Engineer: The target is a bacterial MIP18 family-like domain-containing protein, with this sequence: MKLREKIIQRLKEVIDPETLVDVVSMGLIKNLNVTEEGNVSLEFQPSSSVCPLALPLALDIENALKTLSEIRDLSVTIRDHQMAVELNRYLKKERE
The starting design is a 90-residue minibinder: MNEERVKRLEDRFKKNADDRDELFEILVEVLLFYLEAVAERRNDEEFREEVDREAERSEEFLRKHRRRMSKKKIKRWIKVIIIMIELLNS

Here is the predicted structure of the unmutated complex.
């Protein structure tokens, strides 16, 4: 199974507790890019611009994908959120 | 927002670390406190209405699905939402 397909299947295991629907089926994962070298980037769009679970879910997404050893680099970016700048700075700092 | 409120929530979290029901109530309070804090970012009626809708939706969903949240998950979410509050205040 190709890495992109493994990523999508793994992300389907991440459930938004507010809806009980996985983040992929809810359309919250945007612009998923996967290179053959294992460089992965995606954007996470919370269900609202003020979603209190934006950071908890973004961290859940990162943790789920970190279990895939084929991923060399992972970049998860929050979009369309009031705190996107602050939260993305936090996420970048935690990866370093 | 008031640093004393964050401190009181953190103190309650520490005192009740083994009490899942109290931890769940702390999670609800932290979530609502975050929403109160983010509402102050903009002086805009449409934005306040959006925050109010999120507050109602978020509390309803948490209480409806309370049984599906383990003590470990509740603790982790409390800590992460407090980080969001701190980022708003920095």
């Amino acid at each position: 199974m190709k890495l992109r397909e493994k990523i999508i299947q793994r992300l389907k295991e991440v459930i938004d507790p507010e809806t009980l629907v996985d983040v992929v089926s809810m359309g919250l994962i945007k612009n998923l890019n996967v290179t053959e070298e294992g460089n992965v980037s995606l954007e996470f769009q919370p269900s609202s611009s003020v979603c209190p679970l934006a950071l908890p879910l973004a961290l859940d997404i990162e943790n789920a994908l970190k279990t895939l050893s084929e991923i060399r680099d992972l970049s998860v970016t929050i979009r369309d959120h009031q705190m996107a700048v602050e939260l993305n700075r936090y996420l970048k700092k935690e990866r370093e | 927002m008031n640093e004393e409120r964050v401190k009181r929530l953190e103190d309650r979290f520490k005192k009740n670390a083994d009490d899942r029901d109290e931890l769940f109530e702390i999670l609800v309070e932290v979530l609502l406190f975050y929403l109160e804090a983010v509402a102050e970012r903009r002086n805009d009626e449409e934005f306040r209405e959006e925050v109010d809708r999120e507050a109602e939706r978020s509390e309803e969903f948490l209480r409806k699905h309370r049984r599906r949240m383990s003590k470990k998950k509740i603790k982790r979410w409390i800590k992460v939402i407090i980080i969001m509050i701190e980022l708003l205040n920095s």
How does it sit?

Analyst: All structures and binding effects here are computed predictions, with no laboratory measurement behind them. Binder helices 2 and 3 surround the target's V50 and P52, and helix 3 continues along the target loop carrying E18 and L20. Helix 4 lies across the target's L55, P56 and L59, reaching its L87 and Y90. Salt bridges join binder R41 to target E86 and binder R76 to target D60.

Engineer: What does Y34S+R41V do, in helix 2?

Analyst: It is predicted to be strongly deleterious. Binder Y34 hydrogen-bonds to the backbone of target V50 and covers V50, P52 and M83, whereas serine only grazes P52. Valine at 41 gives up the salt bridge to target E86 and the hydrogen bond to the Q82 backbone. Either shortened side chain could be responsible.

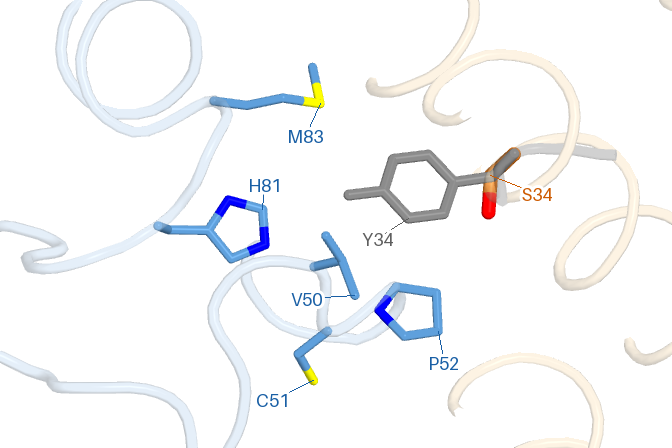
Y34S near target V50, P52 and M83, with the old side chain gray, the new one orange and target residues blue. In every panel, a dashed line is a polar contact in that particular model; the text goes by what most predictions agree on, which may be fewer bonds.

Engineer: How about L35I+E50M?

Analyst: This candidate is expected to be a weaker binder than the incumbent, the best design so far. Isoleucine at 35 loses leucine's contact with target V50. In helix 3, methionine at 50 touches that valine but drops glutamate's hydrogen bond to target S49. The new nonpolar contact apparently fails to cover the losses.

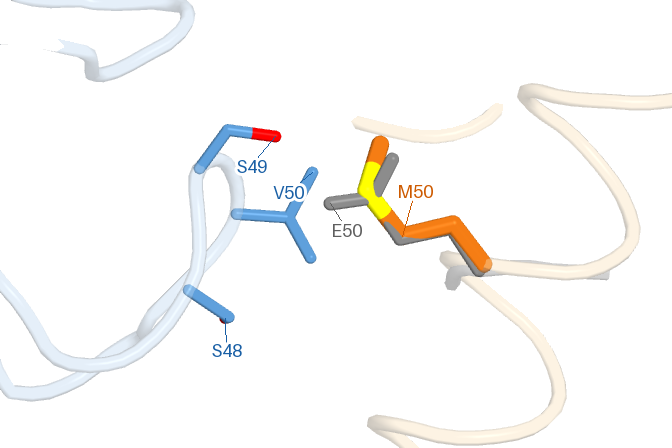
E50M beside target S48, S49 and V50.

Engineer: And R57L, in helix 3?

Analyst: The prediction is neutral, and the incumbent stays. Binder R57 only brushes target E18, S47 and S48, and leucine makes no lasting contact, so there is probably little to lose.

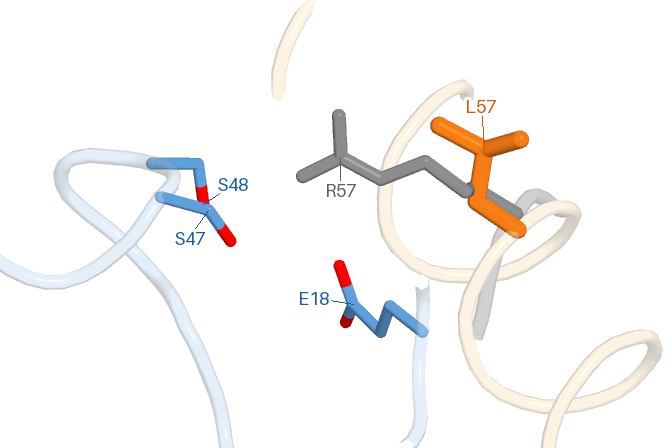
R57L with target E18, S47 and S48.

Engineer: What happens with M84F, in helix 4?

Analyst: We should expect a much weaker binder. Binder M84 nestles among target P52, L55, M83 and L87. Phenylalanine trades M83 for A54, while binder Y34 and L35 both lose target V50. A rigid ring may disturb the fit where flexible methionine can adapt.

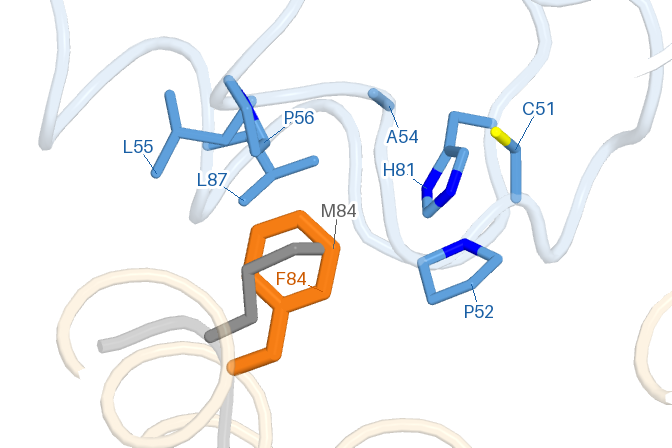
M84F among target P52, A54, L55 and L87.

Engineer: What about I81Q+L88V, on the same helix?

Analyst: That pair is predicted to be highly deleterious. Binder I81 lightly touches target P52, L53 and P56, and glutamine adds a hydrogen bond to the P52 backbone. Valine at 88 still meets target M83, but binder Y34 and L35 again leave target V50. A polar amide may suit this nonpolar patch poorly, though the mutations cannot be separated.

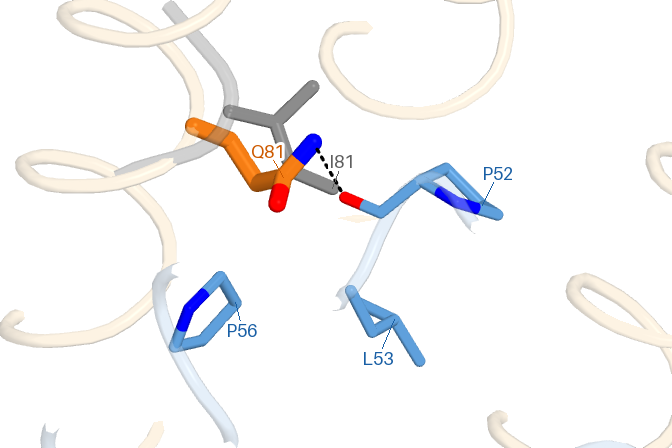
I81Q facing target P52, L53 and P56.

Engineer: What does E54R do, in helix 3?

Analyst: It is expected to give a weaker binder. Binder E54 sits near the like-charged target E18, hydrogen-bonds to S48 and touches V50 and P52. Arginine forms a salt bridge with E18, moves the hydrogen bond to S47 and adds C51, while binder H65 loses target L20. These mostly attractive contacts do not readily explain the result.

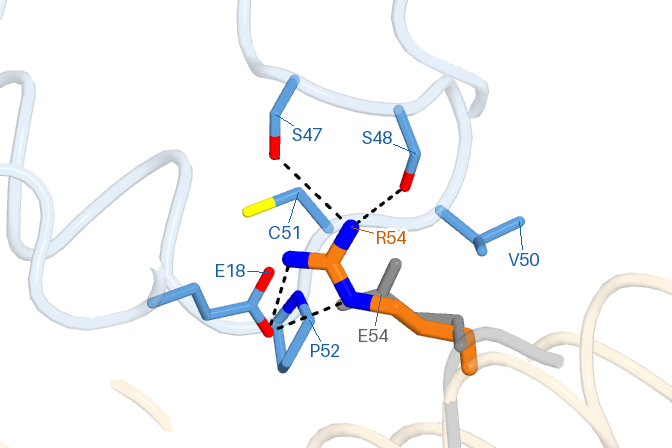
E54R with target E18, S47, S48, V50, C51 and P52.

Engineer: And V51L+R68M, also in helix 3?

Analyst: The predicted effect is deleterious. Leucine at 51 still touches target V50, but binder Y34 and L35 no longer do, perhaps crowded out by the larger side chain. Methionine at 68 also loses arginine's contact with target L20.

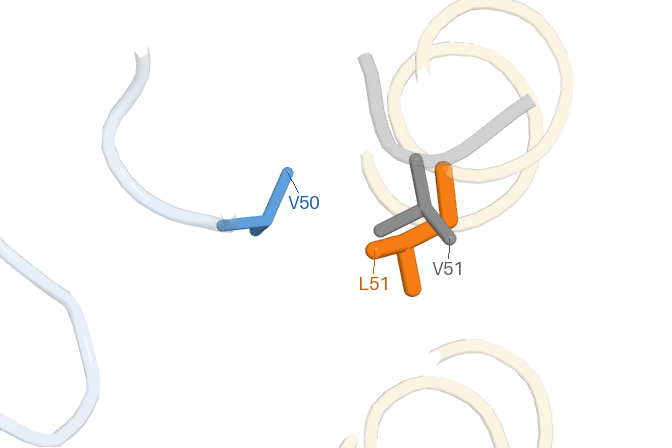
V51L next to target V50.

Engineer: How does I81K fare?

Analyst: It is expected to be a far weaker binder. Lysine presses against target P52 more than isoleucine does, and binder W77 loses target P56. The likely cost is placing a charge, with no partner, beside nonpolar residues.

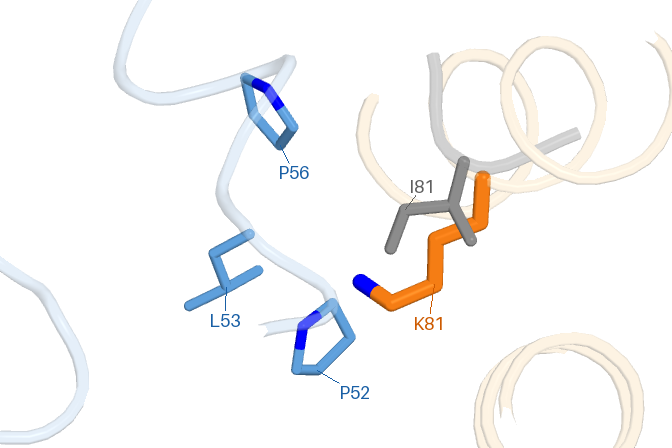
I81K near target P52, L53 and P56.

Engineer: What about I81V+L87W?

Analyst: This candidate is predicted to be severely deleterious. Valine at 81 only skims target P52 and P56. Binder L87 meets target E86 and Y90, and tryptophan extends that to target L55, M83 and L87. However, binder Y34 and L35 lose packing with target V50, and binder R41 loses its hydrogen bond to target Q82. Bulk in helix 4 may be displacing helix 2, although the valine could contribute.

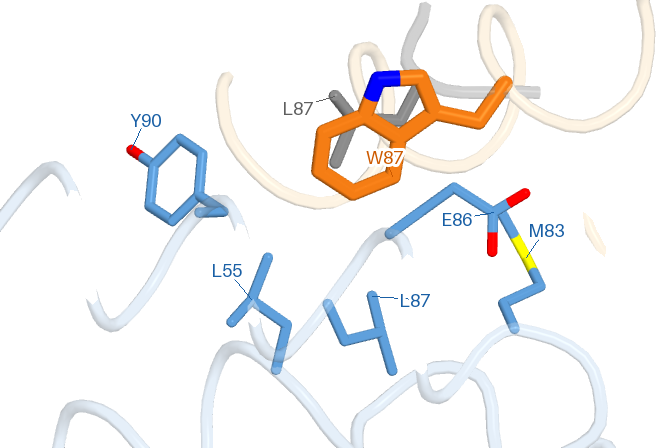
L87W against target L55, M83, E86, L87 and Y90.

Engineer: And Y34W+F47A?

Analyst: A much weaker binder is expected. Tryptophan at 34 contacts target P52, H81 and M83, but not V50. Alanine at 47, in helix 3, abandons phenylalanine's contacts with target V50 and Q82. Binder R41 also loses its links to target Q82 and E86, and binder E54 its hydrogen bond to target S48, suggesting that this whole region loosens.

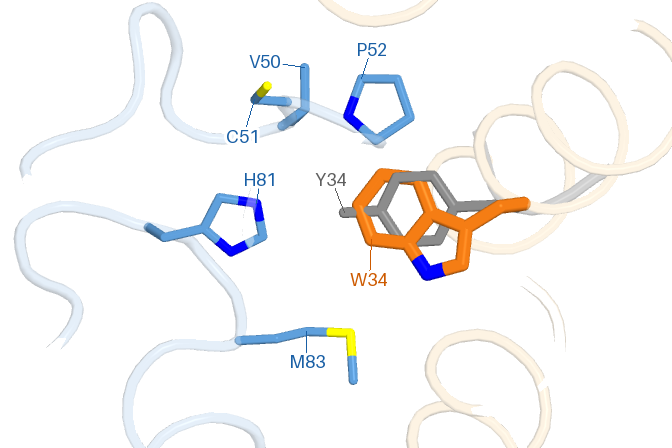
Y34W with target V50, P52, H81 and M83.

Engineer: What does M84Y do?

Analyst: It is predicted to be strongly deleterious. Tyrosine keeps methionine's partners and adds hydrogen bonds to the target backbone at P52, A54 and L55. Yet binder V80 loses target L59, binder L87 loses target Y90, and binder R41 loses its bond to target Q82. As with phenylalanine, the ring seems to fit at its neighbours' expense.

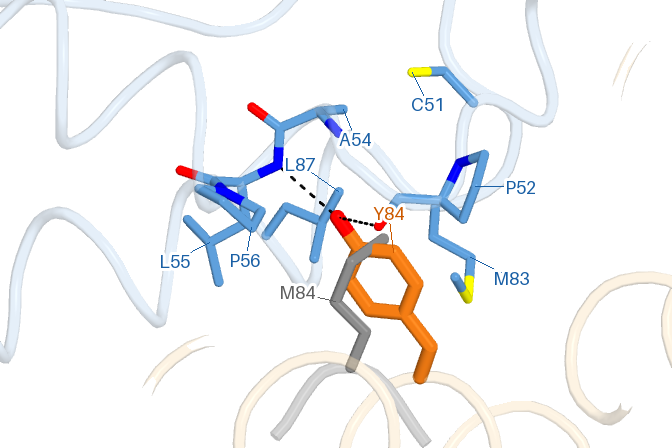
M84Y among target P52, A54, L55, M83 and L87.

Engineer: How about L31I+I81M?

Analyst: Predicted binding is about unchanged, so neither mutation is kept. Isoleucine at 31, in helix 2, preserves leucine's contact with target P52. Methionine at 81 also rests against P52, while binder W77 loses target P56. Lysine makes those same changes and fares far worse, which suggests that nonpolar character matters at 81.

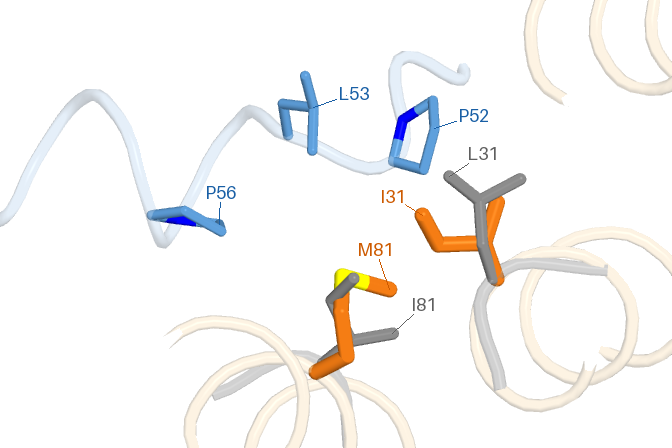
I81M and L31I near target P52, L53 and P56.

Engineer: And R68M+R76S?

Analyst: Together they are predicted to be neutral and are not adopted. Position 68 loses target L20, and serine at 76, in helix 4, loses the salt bridge to target D60. Binder K73 pairs with D60 instead, plausibly compensating. That R68M is tolerated here points toward V51L as the trouble in their earlier pairing.

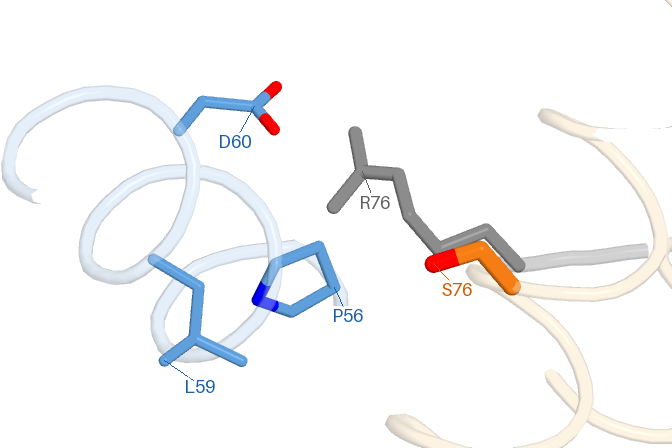
R76S beside target P56, L59 and D60.

Engineer: What about V51S+R68H?

Analyst: That is expected to be a weaker binder. Serine at 51 retains little of valine's contact with target V50, and histidine at 68 does not hold target L20. Binder R42 gains a hydrogen bond to target Q82, but binder M84 loses target M83. Thinner nonpolar cover over target V50 is a plausible cause, though not an isolated one.

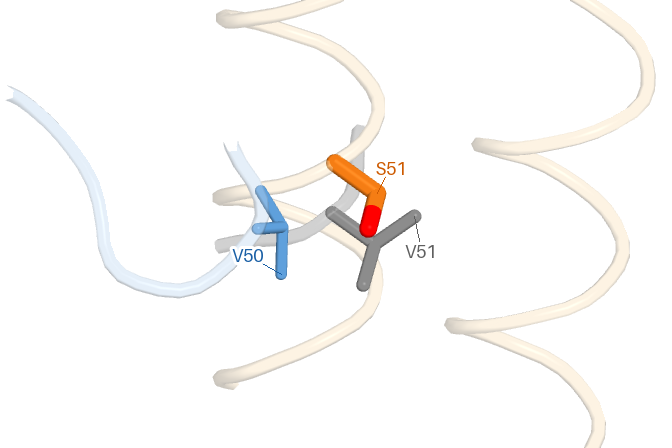
V51S next to target V50.

Engineer: What does W77Y do, in helix 4?

Analyst: It is predicted to be beneficial, and this candidate becomes the incumbent. Tyrosine keeps tryptophan's contacts with target P17, L53 and P56 and adds a hydrogen bond to D60. A ring tipped with a hydroxyl seems well matched to a nonpolar patch with an acidic rim.

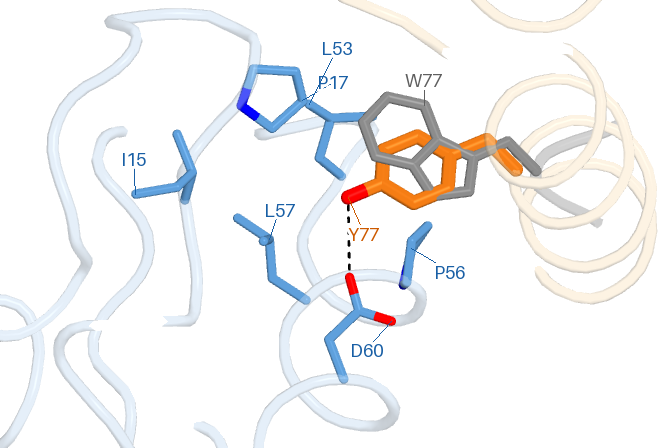
W77Y with target P17, L53, P56 and D60.

Engineer: And Y34W, added to that incumbent?

Analyst: Its predicted effect is neutral, so Y34 stays. Tryptophan gives up the hydrogen bond to the target V50 backbone but covers V50, C51, P52, H81 and M83. A large ring may matter more here than that bond. The result also casts suspicion on F47A in the earlier pair, although the background now includes W77Y.

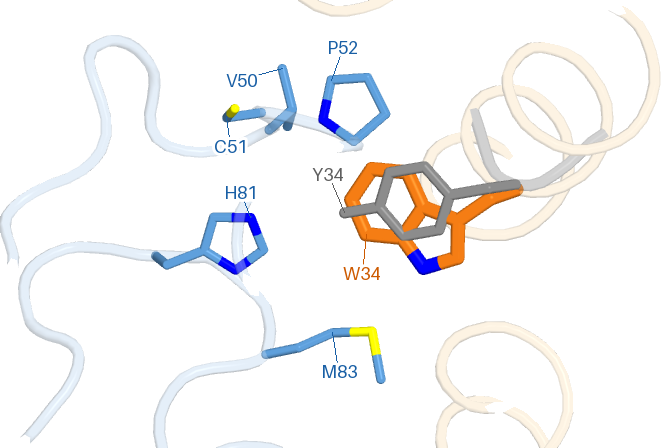
Y34W against target V50, C51, P52, H81 and M83.

Engineer: How does L35V+L88D fare?

Analyst: A far weaker binder than the incumbent is expected. Valine at 35 shifts from target V50 to P52, and aspartate at 88 puts a charge against nonpolar target M83. Binder Y34 loses target V50, and the salt bridge from binder R41 to target E86 breaks. The shorter side chain, the charge or both could be to blame.

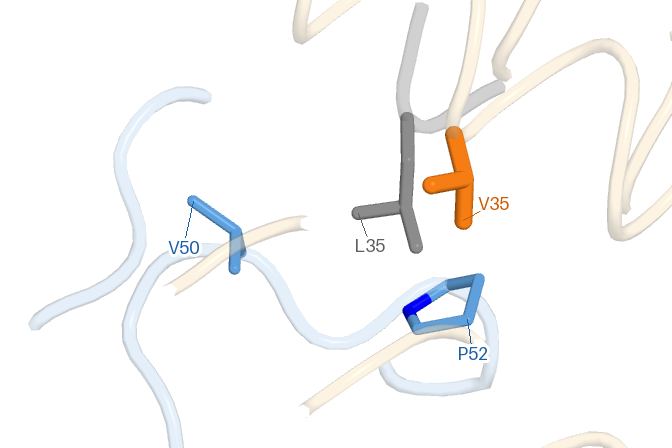
L35V beside target V50 and P52.

Engineer: What about E54H+L88A?

Analyst: It is expected to be a stronger binder and becomes the incumbent, retaining W77Y. Histidine at 54 keeps the hydrogen bond to target S48 and the contacts with V50 and P52, and replaces the like-charge encounter with E18 by a hydrogen bond. Alanine at 88 still touches target M83. Binder L62 and M69 now reach target P17, although binder Y34 loses target V50 and binder E50 its bond to target S49. Histidine may ease the repulsion without arginine's length, but neither mutation can take the credit alone.

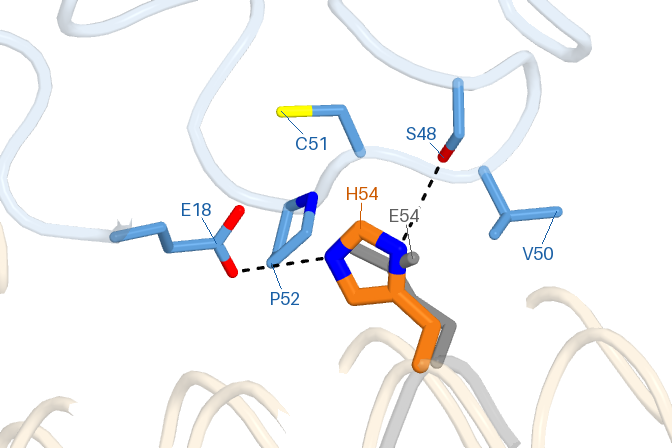
E54H with target E18, S48, V50 and P52.

Engineer: Which design is best overall?

Analyst: The one carrying E54H+W77Y+L88A, which is predicted to be a stronger binder than the start and has a confidently modelled interface: MNEERVKRLEDRFKKNADDRDELFEILVEVLLFYLEAVAERRNDEEFREEVDRHAERSEEFLRKHRRRMSKKKIKRYIKVIIIMIELANS

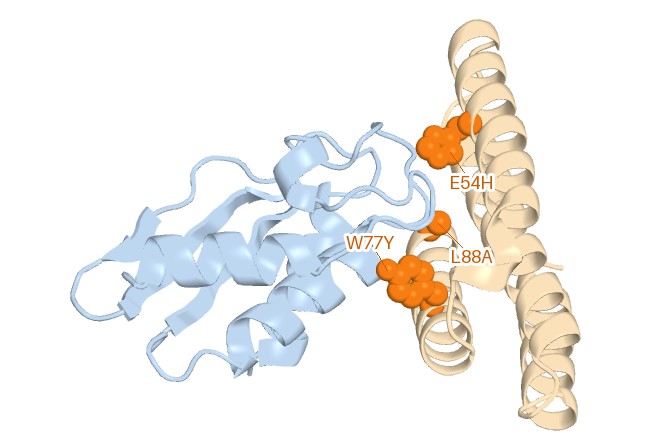
The final complex, with the target pale blue, the binder pale orange and the side chains that differ from the start as orange spheres.

Engineer: So what does this target want from a binder?

Analyst: The predictions favor close nonpolar packing around target V50 and P52. On the binder, that means a large aromatic at 34, leucine at 35, phenylalanine at 47 and valine at 51, though the evidence comes mostly from paired mutations. In helix 4 they favor flexible methionine at 84, isoleucine or methionine at 81, and tyrosine at 77, which spans target P17, L53 and P56 and bonds to D60.

At the polar edges, the favored design has histidine at 54 facing target E18 and S48, together with alanine at 88, and keeps binder R41 paired with target E86. Binder positions 57, 68 and 76 look more forgiving.

The predictions argue against aromatic rings at 84, lysine at 81 and arginine at 54, and less directly against glutamine at 81, tryptophan at 87 and aspartate at 88. An added hydrogen bond or salt bridge seems to help only when the surrounding fit can accommodate it.